# Study guide: a nanobody against a sulfur carrier protein

The target is the molybdopterin synthase sulfur carrier subunit from Chloroflexota. Residues are numbered sequentially along each chain.

Target sequence: MNTQSNESKPANNRLDNYDSVTIELFGTARLLAGKNKISITYDNPTHLWELLRKLADIEPKLVGIVISNDRNSLTKSFILNLNGDRFVTDMNEVVVSGDNVLIFSSQSGG

Starting nanobody sequence: QVQLQESGGGLVQAGGSLRLSCAASERISDLALIGWFRQGPGKEREFAAAILTFPDFSYYADSVKGRFTISRDNDKNTVYLQMNSLKPDDTAVYYCAAIEYSPGANFRDPSNIQYWGQGTQVTVSS

Predicted structure:
């Protein structure tokens, strides 16, 4: 246990000038990107649509297939799940540091 | 109508282990999420562990993380909760719970759960 780190920081974890969100890509999204995990740094809190635009900048091959052409949402063939427990369709939802954003095909099992 | 049937509850000494099973009447892969809640004496029912069935992602409540492991066997339509390093505070009725896909569904919220098992008692003695 390290009481020094807690005393020097606010109640929010180890807050820097930015925090990070992990995007996990599965199936077609993973194949297109050539990787299964991407860590994105943002000021917290941030909105999902902001996260998607950053992802599109990092992995432009996803645009038009996984990410909509306007970069504000996923295409209708893909689902977003937060932390494995919550399905999200509203891209105005806020994410925070340490969140996992899962992106996968809307088809069951694939 | 998905039916969930728990088994494996019982009395165990602190520091011991127990494995719970939840048999589903439908294929696990046809559910979006399946997992476990628990309700201790005088407490509210709380989330313990779950599996997102595709893409097979497991997650846990902080209170059980590192001690409990959730897993599944699709051939047997069964989800397991391996509980290690048990403490008296783990004493509870453990409920299997499941939901089908629904936009905005949140497994941590008991009001979002579509299917509940009958519960199995786990008692951890000192």
């Amino acid at each position: 246990m390290n009481t020094q780190s807690n005393e020097s920081k606010p109640a929010n974890n180890r807050l820097d000038n930015y925090d990070s969100v992990t995007i996990e890509l599965f199936g077609t999204a993973r194949l297109l990107a050539g990787k299964n995990k991407i860590s994105i740094t943002y000021d917290n809190p941030t909105h999902l649509w902001e996260l998607l635009r950053k992802l599109a900048d990092i992995e432009p091959k996803l645009v038009g297939i996984v990410i909509s052409n306007d970069r504000n949402s996923l295409t209708k063939s893909f689902i977003l799940n937060l932390n494995g427990d919550r399905f999200v369709t509203d891209m105005n939802e806020v994410v925070v540091s340490g969140d996992n954003v899962l992106i996968f095909s809307s088809q069951s099992g694939g | 109508q998905v039916q969930l049937q728990e088994s494996g509850g019982g009395l165990v000494q602190a520091g011991g282990s127990l494995r719970l099973s939840c048999a589903a009447s439908e294929r696990i892969s046809d559910l979006a999420l399946i997992g476990w809640f628990r309700q201790g004496p005088g407490k509210e029912r709380e989330f313990a562990a779950a599996i997102l069935t595709f893409p097979d992602f497991s997650y846990y409540a902080d209170s059980v993380k590192g001690r409990f492991t959730i897993s599944r066997d699709n051939d047997k339509n069964t989800v397991y909760l391996q509980m290690n390093s048990l403490k008296p505070d783990d004493t509870a009725v453990y409920y299997c719970a499941a939901i089908e896909y629904s936009p905005g569904a949140n497994f941590r919220d008991p009001s979002n759960i579509q299917y509940w098992g009958q519960g199995t008692q786990v008692t951890v003695s000192s």

Every structure and every binding outcome below is computed from modelled complexes of the two proteins; none has been measured.

## Round 1: F57K/Y59V/P103R

What does F57K/Y59V/P103R, two edits in CDR2 and one in CDR3, do to the binder's affinity for the target?

Prediction: Lowers it, by a large margin, so the starting design remains the incumbent. There, the binder's F57 rests on the target's G84 and L102, Y59 lies against G84 and D85, and P103 lightly brushes F87 and T89. With the edits, the model finds no binding pose it can trust, so the new side chains have no contacts to read. Swapping an aromatic ring for a charged lysine probably suits the greasy L102 poorly, but the three edits arrive together and the blame can't be divided.

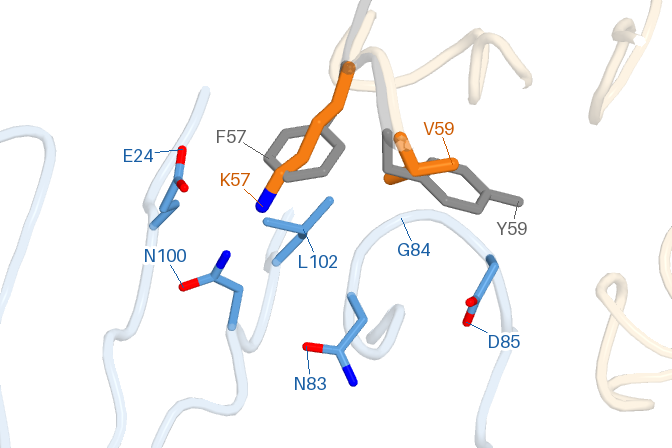
Close-up of F57K and Y59V laid onto the earlier design's pose, with old side chains in gray, new ones in orange and the target's E24, N83, G84, D85, N100 and L102 in blue. The close-ups each come from a single predicted structure, whose polar contacts are dashed; the text counts only contacts that most of the models share.

## Round 2: F54M

Would the F54M variant, edited in CDR2, be preferred over the incumbent for engaging the target?

Prediction: No; neither binds better, and the incumbent stays as it is. The binder's F54 sits against the target's F104. M54 touches F104 only lightly, along with S108. Methionine is also large and hydrophobic, which may be why the exchange costs so little.

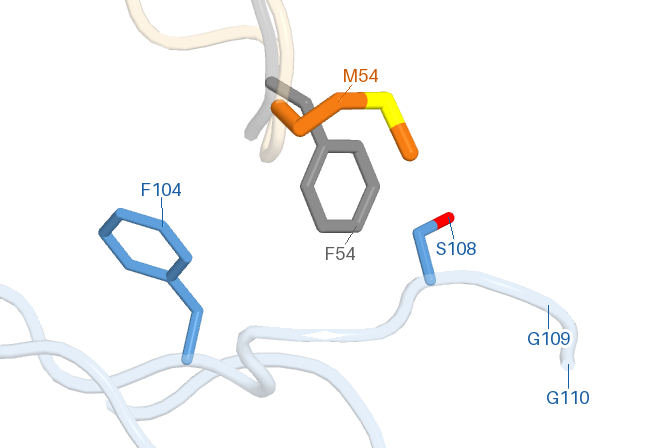
Close-up of F54M with the target's F104, S108, G109 and G110.

## Round 3: L33N

Would you kindly say whether the L33N variant, edited in CDR1, is a gain or a loss for binding?

Prediction: Seemingly a gain, and L33N becomes the new incumbent. The binder's L33 lies against the target's D85 and F87. N33 gives up that greasy contact, and its side chain hydrogen-bonds to the backbone of G84 instead. Nearby, the binder's F57 now also reaches N83, and F107 settles against D85. A likely reason is that a polar side chain can pair with exposed backbone where leucine can't.

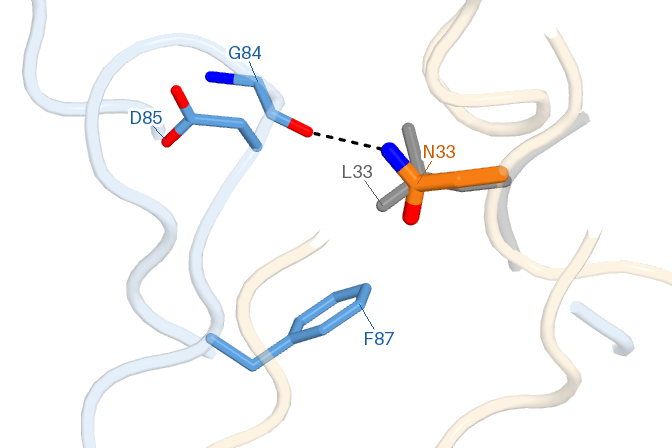
Close-up of L33N with the target's G84, D85 and F87.

## Round 4: T53Q

Is the T53Q variant, edited in CDR2, a stronger binder than the incumbent?

Prediction: No, it is much weaker, and the incumbent keeps T53. The binder's T53 makes no lasting contact with the target, and with Q53 the model can't commit to a pose. The contacts therefore don't explain the size of this drop. The round does show that a residue outside the direct interface can still matter to the prediction.

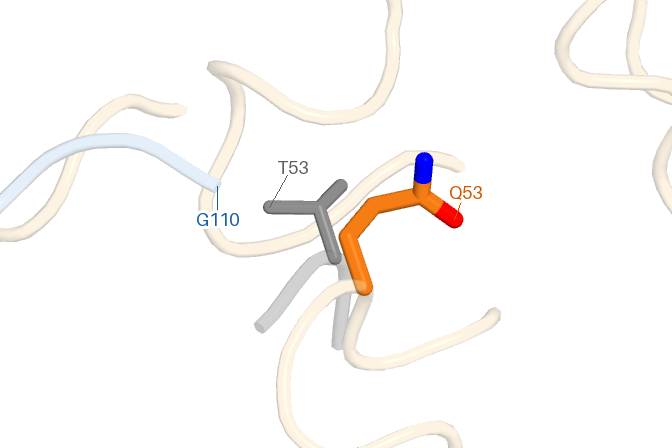
Close-up of T53Q with the target's G110.

## Round 5: A32G/L52I/Y101G

What does A32G/L52I/Y101G, with one edit in each CDR, do to the binder's affinity for the target?

Prediction: Lowers it, by a large margin; the incumbent is unchanged. All three original residues touch the target's F87: A32 rests on it, L52 spans G84, F87 and F104, and Y101 covers I79 and F87. The variant yields no dependable pose. Glycine has no side chain to offer, so hydrophobic cover over F87 is probably reduced, though the round can't say which edit matters most.

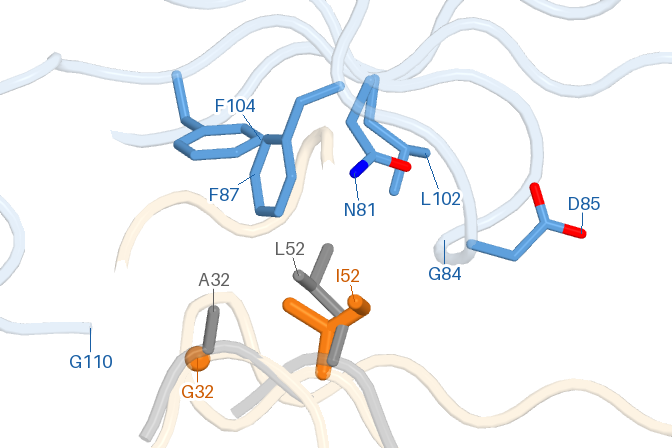
Close-up of A32G and L52I laid onto the earlier design's pose, with the target's N81, G84, D85, F87, L102, F104 and G110.

## Round 6: Y101F

Would the Y101F variant, edited in CDR3, be preferred over the incumbent for engaging the target?

Prediction: No, the incumbent is expected to bind better, and Y101 stays. The binder's Y101 lies against the target's I79 and F87. F101 keeps its place on F87 but loses I79, and the backbone hydrogen bond between the binder's A105 and F87 disappears too. Only a hydroxyl group has been removed, so the tyrosine's polar end seems to help, although no hydrogen bond from it to the target is seen.

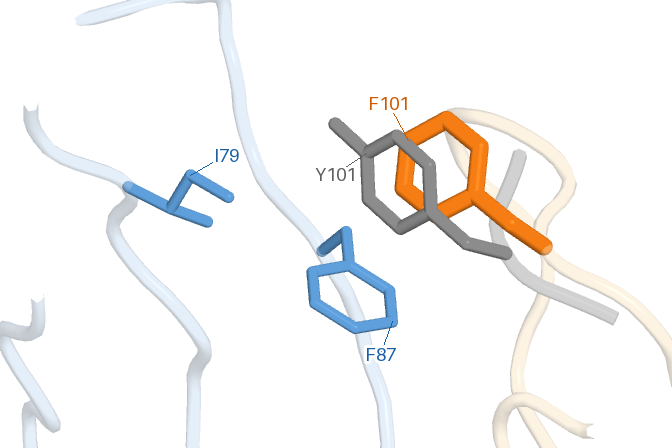
Close-up of Y101F with the target's I79 and F87.

## Round 7: N33G

Would you kindly say whether the N33G variant, which edits CDR1 again, is a gain or a loss for binding?

Prediction: Seemingly a loss, and a large one; the incumbent keeps N33. Its side chain hydrogen-bonds to the backbone of the target's G84. Glycine has no side chain with which to make that bond, and the model no longer places the binder with any confidence. This fits the idea that the bond to G84 is valuable.

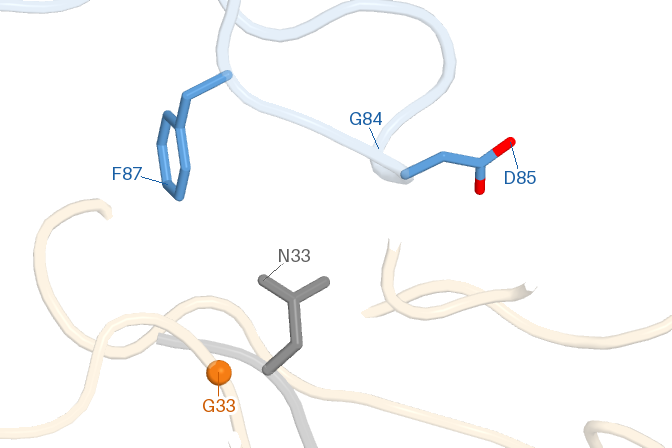
Close-up of N33G with the target's G84, D85 and F87.

## Round 8: D30S/L31Y/L52F

Is the D30S/L31Y/L52F variant, with two edits in CDR1 and one in CDR2, a stronger binder than the incumbent?

Prediction: No, it is much weaker, and the incumbent carries on. The binder's D30 and L31 have no stable contact with the target, while L52 sits against G84, F87 and F104. The variant has no reliable pose. Phenylalanine is bulkier than leucine and may not fit where L52 is enclosed, but the CDR1 edits could share the fault.

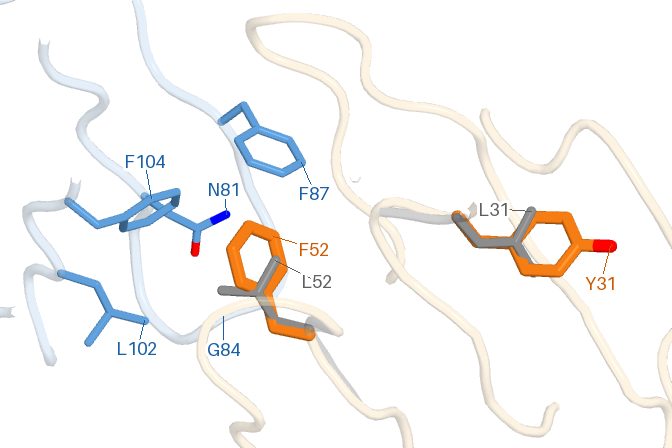
Close-up of L31Y and L52F laid onto the earlier design's pose, with the target's N81, G84, F87, L102 and F104.

## Round 9: L31W/F57N/Y59S

What does L31W/F57N/Y59S, one edit in CDR1 and two in CDR2, do to the binder's affinity for the target?

Prediction: Lowers it, by a large margin; the incumbent stands. Its F57 spreads over the target's N83, G84, N100 and L102, and Y59 covers G84 and D85, while L31 touches nothing consistently. With the edits, no pose earns the model's trust. Two aromatic rings are replaced by small polar side chains, which probably strips away contact area, but L31W can't be cleared of a part in it.

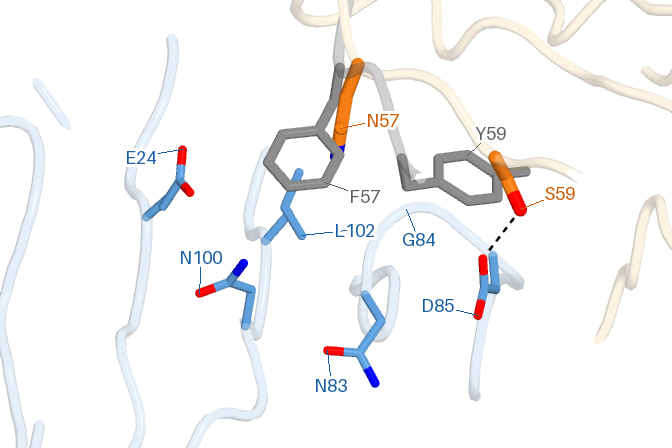
Close-up of F57N and Y59S with the target's E24, N83, G84, D85, N100 and L102.

## Round 10: L52N

Would the L52N variant, edited in CDR2, be preferred over the incumbent for engaging the target?

Prediction: No, the incumbent is expected to bind far better, and L52 stays. This leucine rests on the target's G84, F87 and F104. With N52 the model loses its hold on a pose. Here the edit stands alone, so the lesson is cleaner: a polar side chain is probably a poor partner for two phenylalanines.

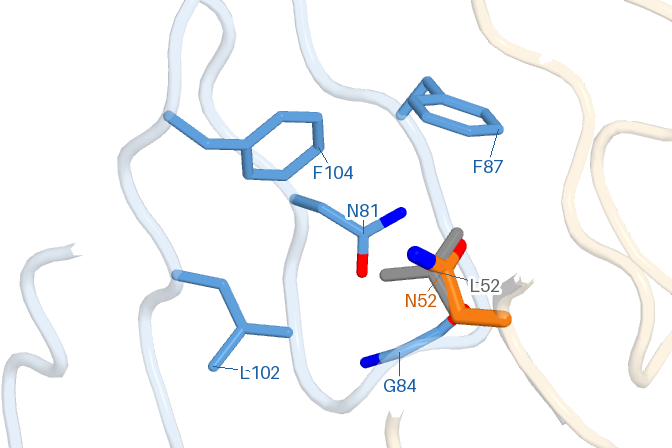
Close-up of L52N laid onto the earlier design's pose, with the target's N81, G84, F87, L102 and F104.

## Round 11: F57Y

Would you kindly say whether the F57Y variant, edited in CDR2, is a gain or a loss for binding?

Prediction: Seemingly a gain, and F57Y joins L33N in the new incumbent. The binder's F57 lies across the target's N83, G84, N100 and L102. Y57 still covers N83, G84 and L102, and now hydrogen-bonds to N100. The neighbouring Y59 also gains a hydrogen bond to the backbone of G84. Tyrosine keeps the ring and adds a polar group, which likely suits a patch that is part greasy and part polar.

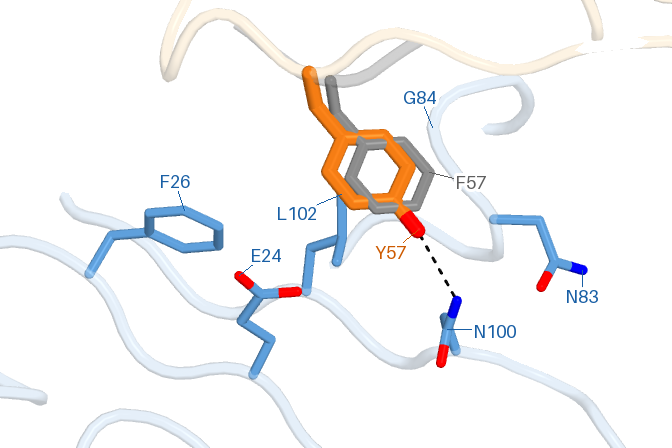
Close-up of F57Y with the target's E24, F26, N83, G84, N100 and L102.

## Round 12: Y59L

Is the Y59L variant, edited in CDR2, a stronger binder than the incumbent?

Prediction: No, weaker, and the incumbent keeps Y59. The binder's Y59 lies against the target's G84 and D85 and hydrogen-bonds to the backbone of G84. L59 still touches both residues but loses the bond, since leucine has no polar group to make it. Contact alone seems not to be enough here.

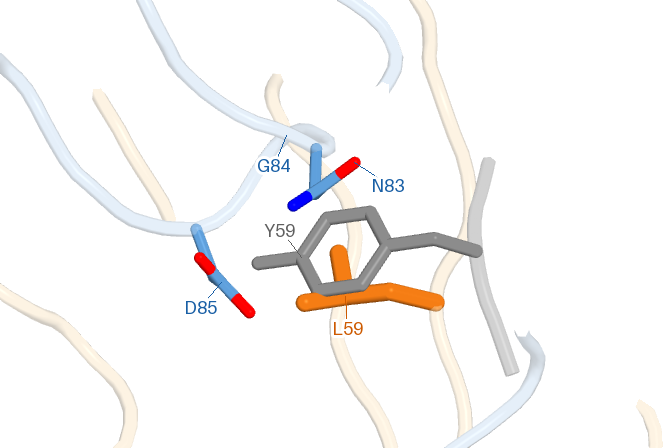
Close-up of Y59L with the target's N83, G84 and D85.

## Round 13: L52I/Y59S/R108Q

What does L52I/Y59S/R108Q, two edits in CDR2 and one in CDR3, do to the binder's affinity for the target?

Prediction: Lowers it, by a large margin; the incumbent is kept. The binder's L52 gives up the target's G84, F87 and F104, and I52 meets only N81. S59 trades Y59's contacts for a hydrogen bond to D85. Q108 still touches and hydrogen-bonds to D85, but R108's salt bridge is gone. The binder's F54 also leaves F104, and F107 no longer rests on D85. The shared theme is probably lost hydrophobic contact, with no single edit to blame.

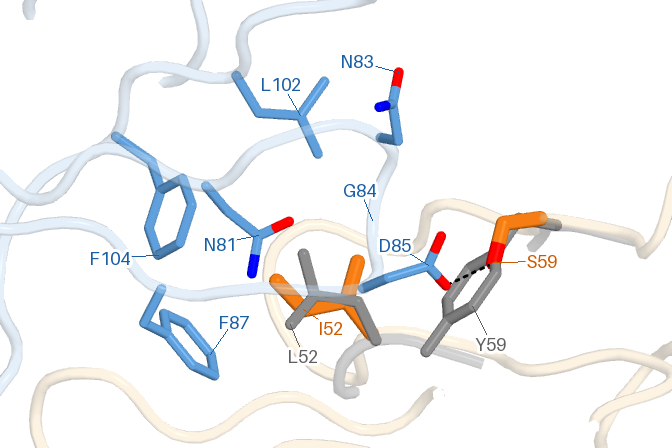
Close-up of L52I and Y59S with the target's N81, N83, G84, D85, F87, L102 and F104.

## Round 14: N33V/Y57N/N106D

Would the N33V/Y57N/N106D variant, with one edit in each CDR, be preferred over the incumbent for engaging the target?

Prediction: No, the incumbent is expected to bind far better, and it stays. Its N33 bonds to the backbone of the target's G84, Y57 combines ring contact with a hydrogen bond to N100, and N106 rests on R86. The variant gives no pose worth trusting. Valine can't make N33's hydrogen bond, which may contribute, but the three edits can't be separated.

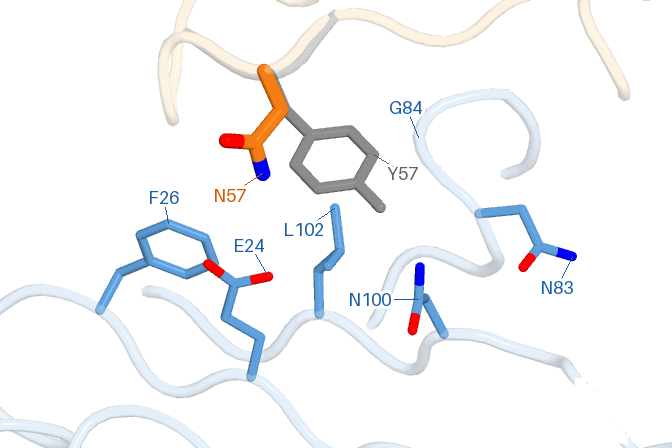
Close-up of Y57N laid onto the earlier design's pose, with the target's E24, F26, N83, G84, N100 and L102.

## Round 15: Y101T

Would you kindly say whether the Y101T variant, edited in CDR3, is a gain or a loss for binding?

Prediction: Seemingly a loss, and a large one; Y101 remains in the incumbent. That tyrosine lies against the target's F87, whereas T101 finds no lasting contact at all. The binder's A32 also comes away from F87, and A105 loses its backbone hydrogen bond there. Threonine keeps a hydroxyl but has no aromatic ring, so the ring is probably the larger part of what Y101 provides.

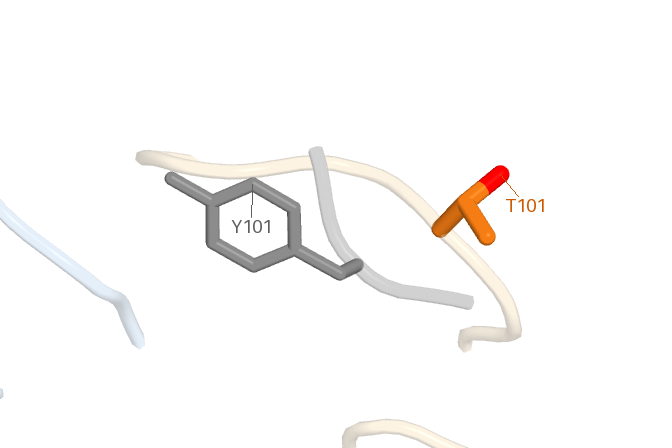
Close-up of Y101T with the old binder laid onto the new pose; no target residue is close enough to be drawn.

## Round 16: N106S

Is the N106S variant, edited in CDR3, a stronger binder than the incumbent?

Prediction: Yes, stronger, and N106S is carried forward into the new incumbent. The binder's N106 rests on the target's R86. S106 keeps that contact and adds a hydrogen bond to D85. The backbone bond between the binder's A105 and F87 is lost, yet the variant still comes out ahead. A small polar side chain probably suits this spot beside the charged D85.

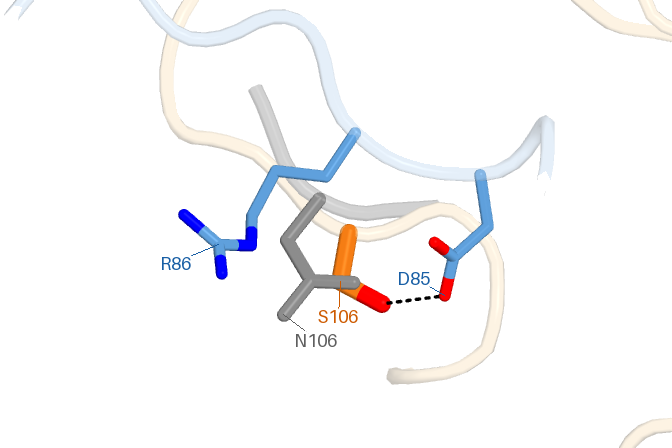
Close-up of N106S with the target's D85 and R86.

## Round 17: Y59R

What does Y59R, an edit in CDR2, do to the binder's affinity for the target?

Prediction: Lowers it, and the incumbent keeps Y59. R59 looks good on paper: it holds the hydrogen bond to the backbone of the target's G84, still touches G84, and forms a salt bridge with D85. Yet elsewhere the binder's L52 loses F104, S106 loses its hydrogen bond to D85, and F107 leaves D85, while P103 gains T89. The new charge pairing seemingly doesn't repay the lost ring and these knock-on changes.

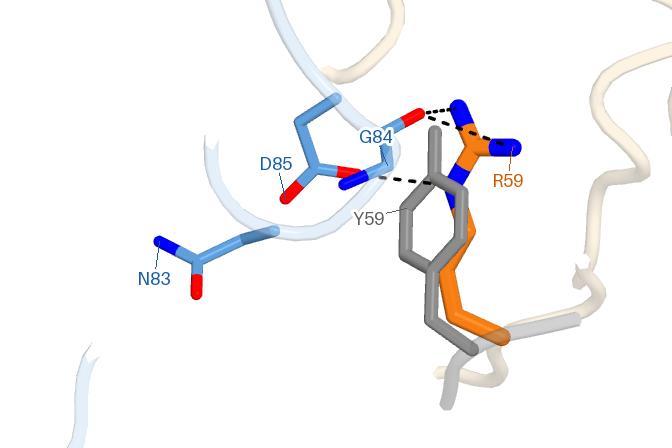
Close-up of Y59R with the target's N83, G84 and D85.

## Round 18: I34V/P55V/R108K

Would the I34V/P55V/R108K variant, with one edit in each CDR, be preferred over the incumbent for engaging the target?

Prediction: Yes, it is expected to bind better, and all three edits enter the new incumbent. Position 34 makes no stable contact with the target before or after. V55 rests on F26 and F104 just as P55 does. K108 still touches D85, with a backbone hydrogen bond in place of R108's salt bridge. The binder's F54 gains I79 and F87 but leaves the target's Q107; Y59 gains a hydrogen bond to D85, and F107 no longer rests on it. Wider hydrophobic contact by F54 may help, but credit can't be assigned among the edits.

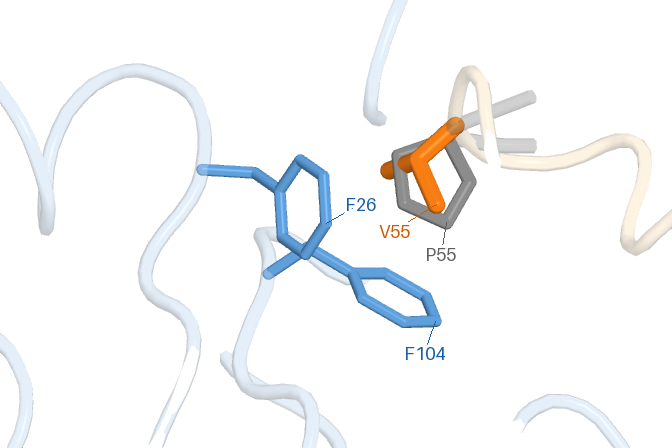
Close-up of P55V with the target's F26 and F104.

## Round 19: Y59N

Would you kindly say whether the Y59N variant, edited in CDR2, is a gain or a loss for binding?

Prediction: Seemingly a loss, and the incumbent stays as it is. Its Y59 lies against the target's G84 and D85, with hydrogen bonds to the backbone of G84 and to D85. N59 bonds to the backbone of N83 and G84 but gives up everything at D85. Asparagine is polar but has no ring, so hydrogen bonds alone seem insufficient here.

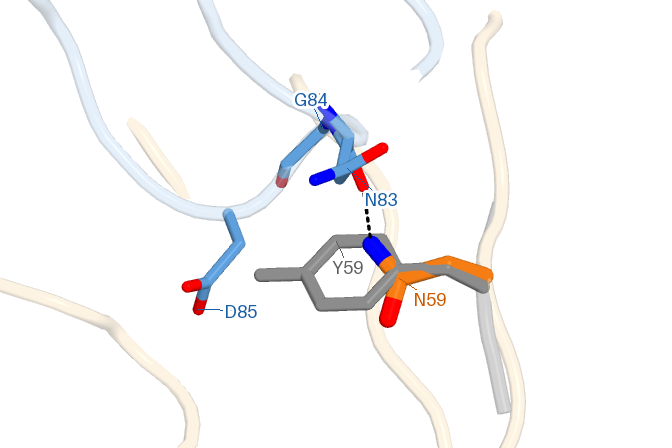
Close-up of Y59N with the target's N83, G84 and D85.

## The overall best

The best design is the incumbent set in round 18. It carries L33N, I34V, P55V, F57Y, N106S and R108K, and is predicted to bind far better than the starting design.

Final nanobody sequence: QVQLQESGGGLVQAGGSLRLSCAASERISDLANVGWFRQGPGKEREFAAAILTFVDYSYYADSVKGRFTISRDNDKNTVYLQMNSLKPDDTAVYYCAAIEYSPGASFKDPSNIQYWGQGTQVTVSS

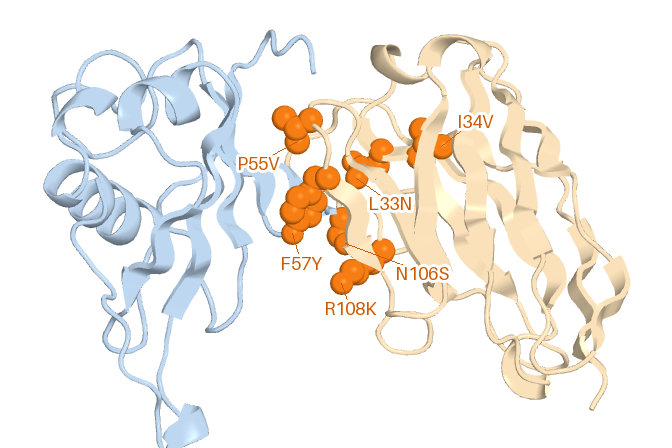
The whole final complex, with the target in pale blue, the binder in pale orange and the side chains that differ from the start as orange spheres.

## What this target wants from a binder

The predictions favor a binder that sets hydrophobic and aromatic side chains against the target's F87, F104 and L102 while meeting the polar stretch from N83 to D85 with hydrogen bonds.

In CDR2, position 52 favors leucine: asparagine alone fails badly, and isoleucine and phenylalanine appear only in losing groups. Position 54 tolerates phenylalanine or methionine. Position 57 favors tyrosine over phenylalanine, while lysine and asparagine lose in company. Position 59 favors tyrosine, whose ring and hydrogen bonds work together; leucine, arginine and asparagine each supply only part of that and each lose alone.

In CDR1, position 33 favors asparagine for its bond to G84's backbone, over leucine and especially glycine. In CDR3, position 101 wants tyrosine: phenylalanine costs something, threonine far more. Position 106 favors serine over asparagine.

Some lessons stay open. Valine at 34 and 55 and lysine at 108 win only as a set. Position 53 favors threonine over glutamine for reasons the contacts don't show. The main things to avoid are polar replacements for L52, loss of the ring at 59 or 101, and the assumption that a new salt bridge, as with Y59R, must improve predicted binding.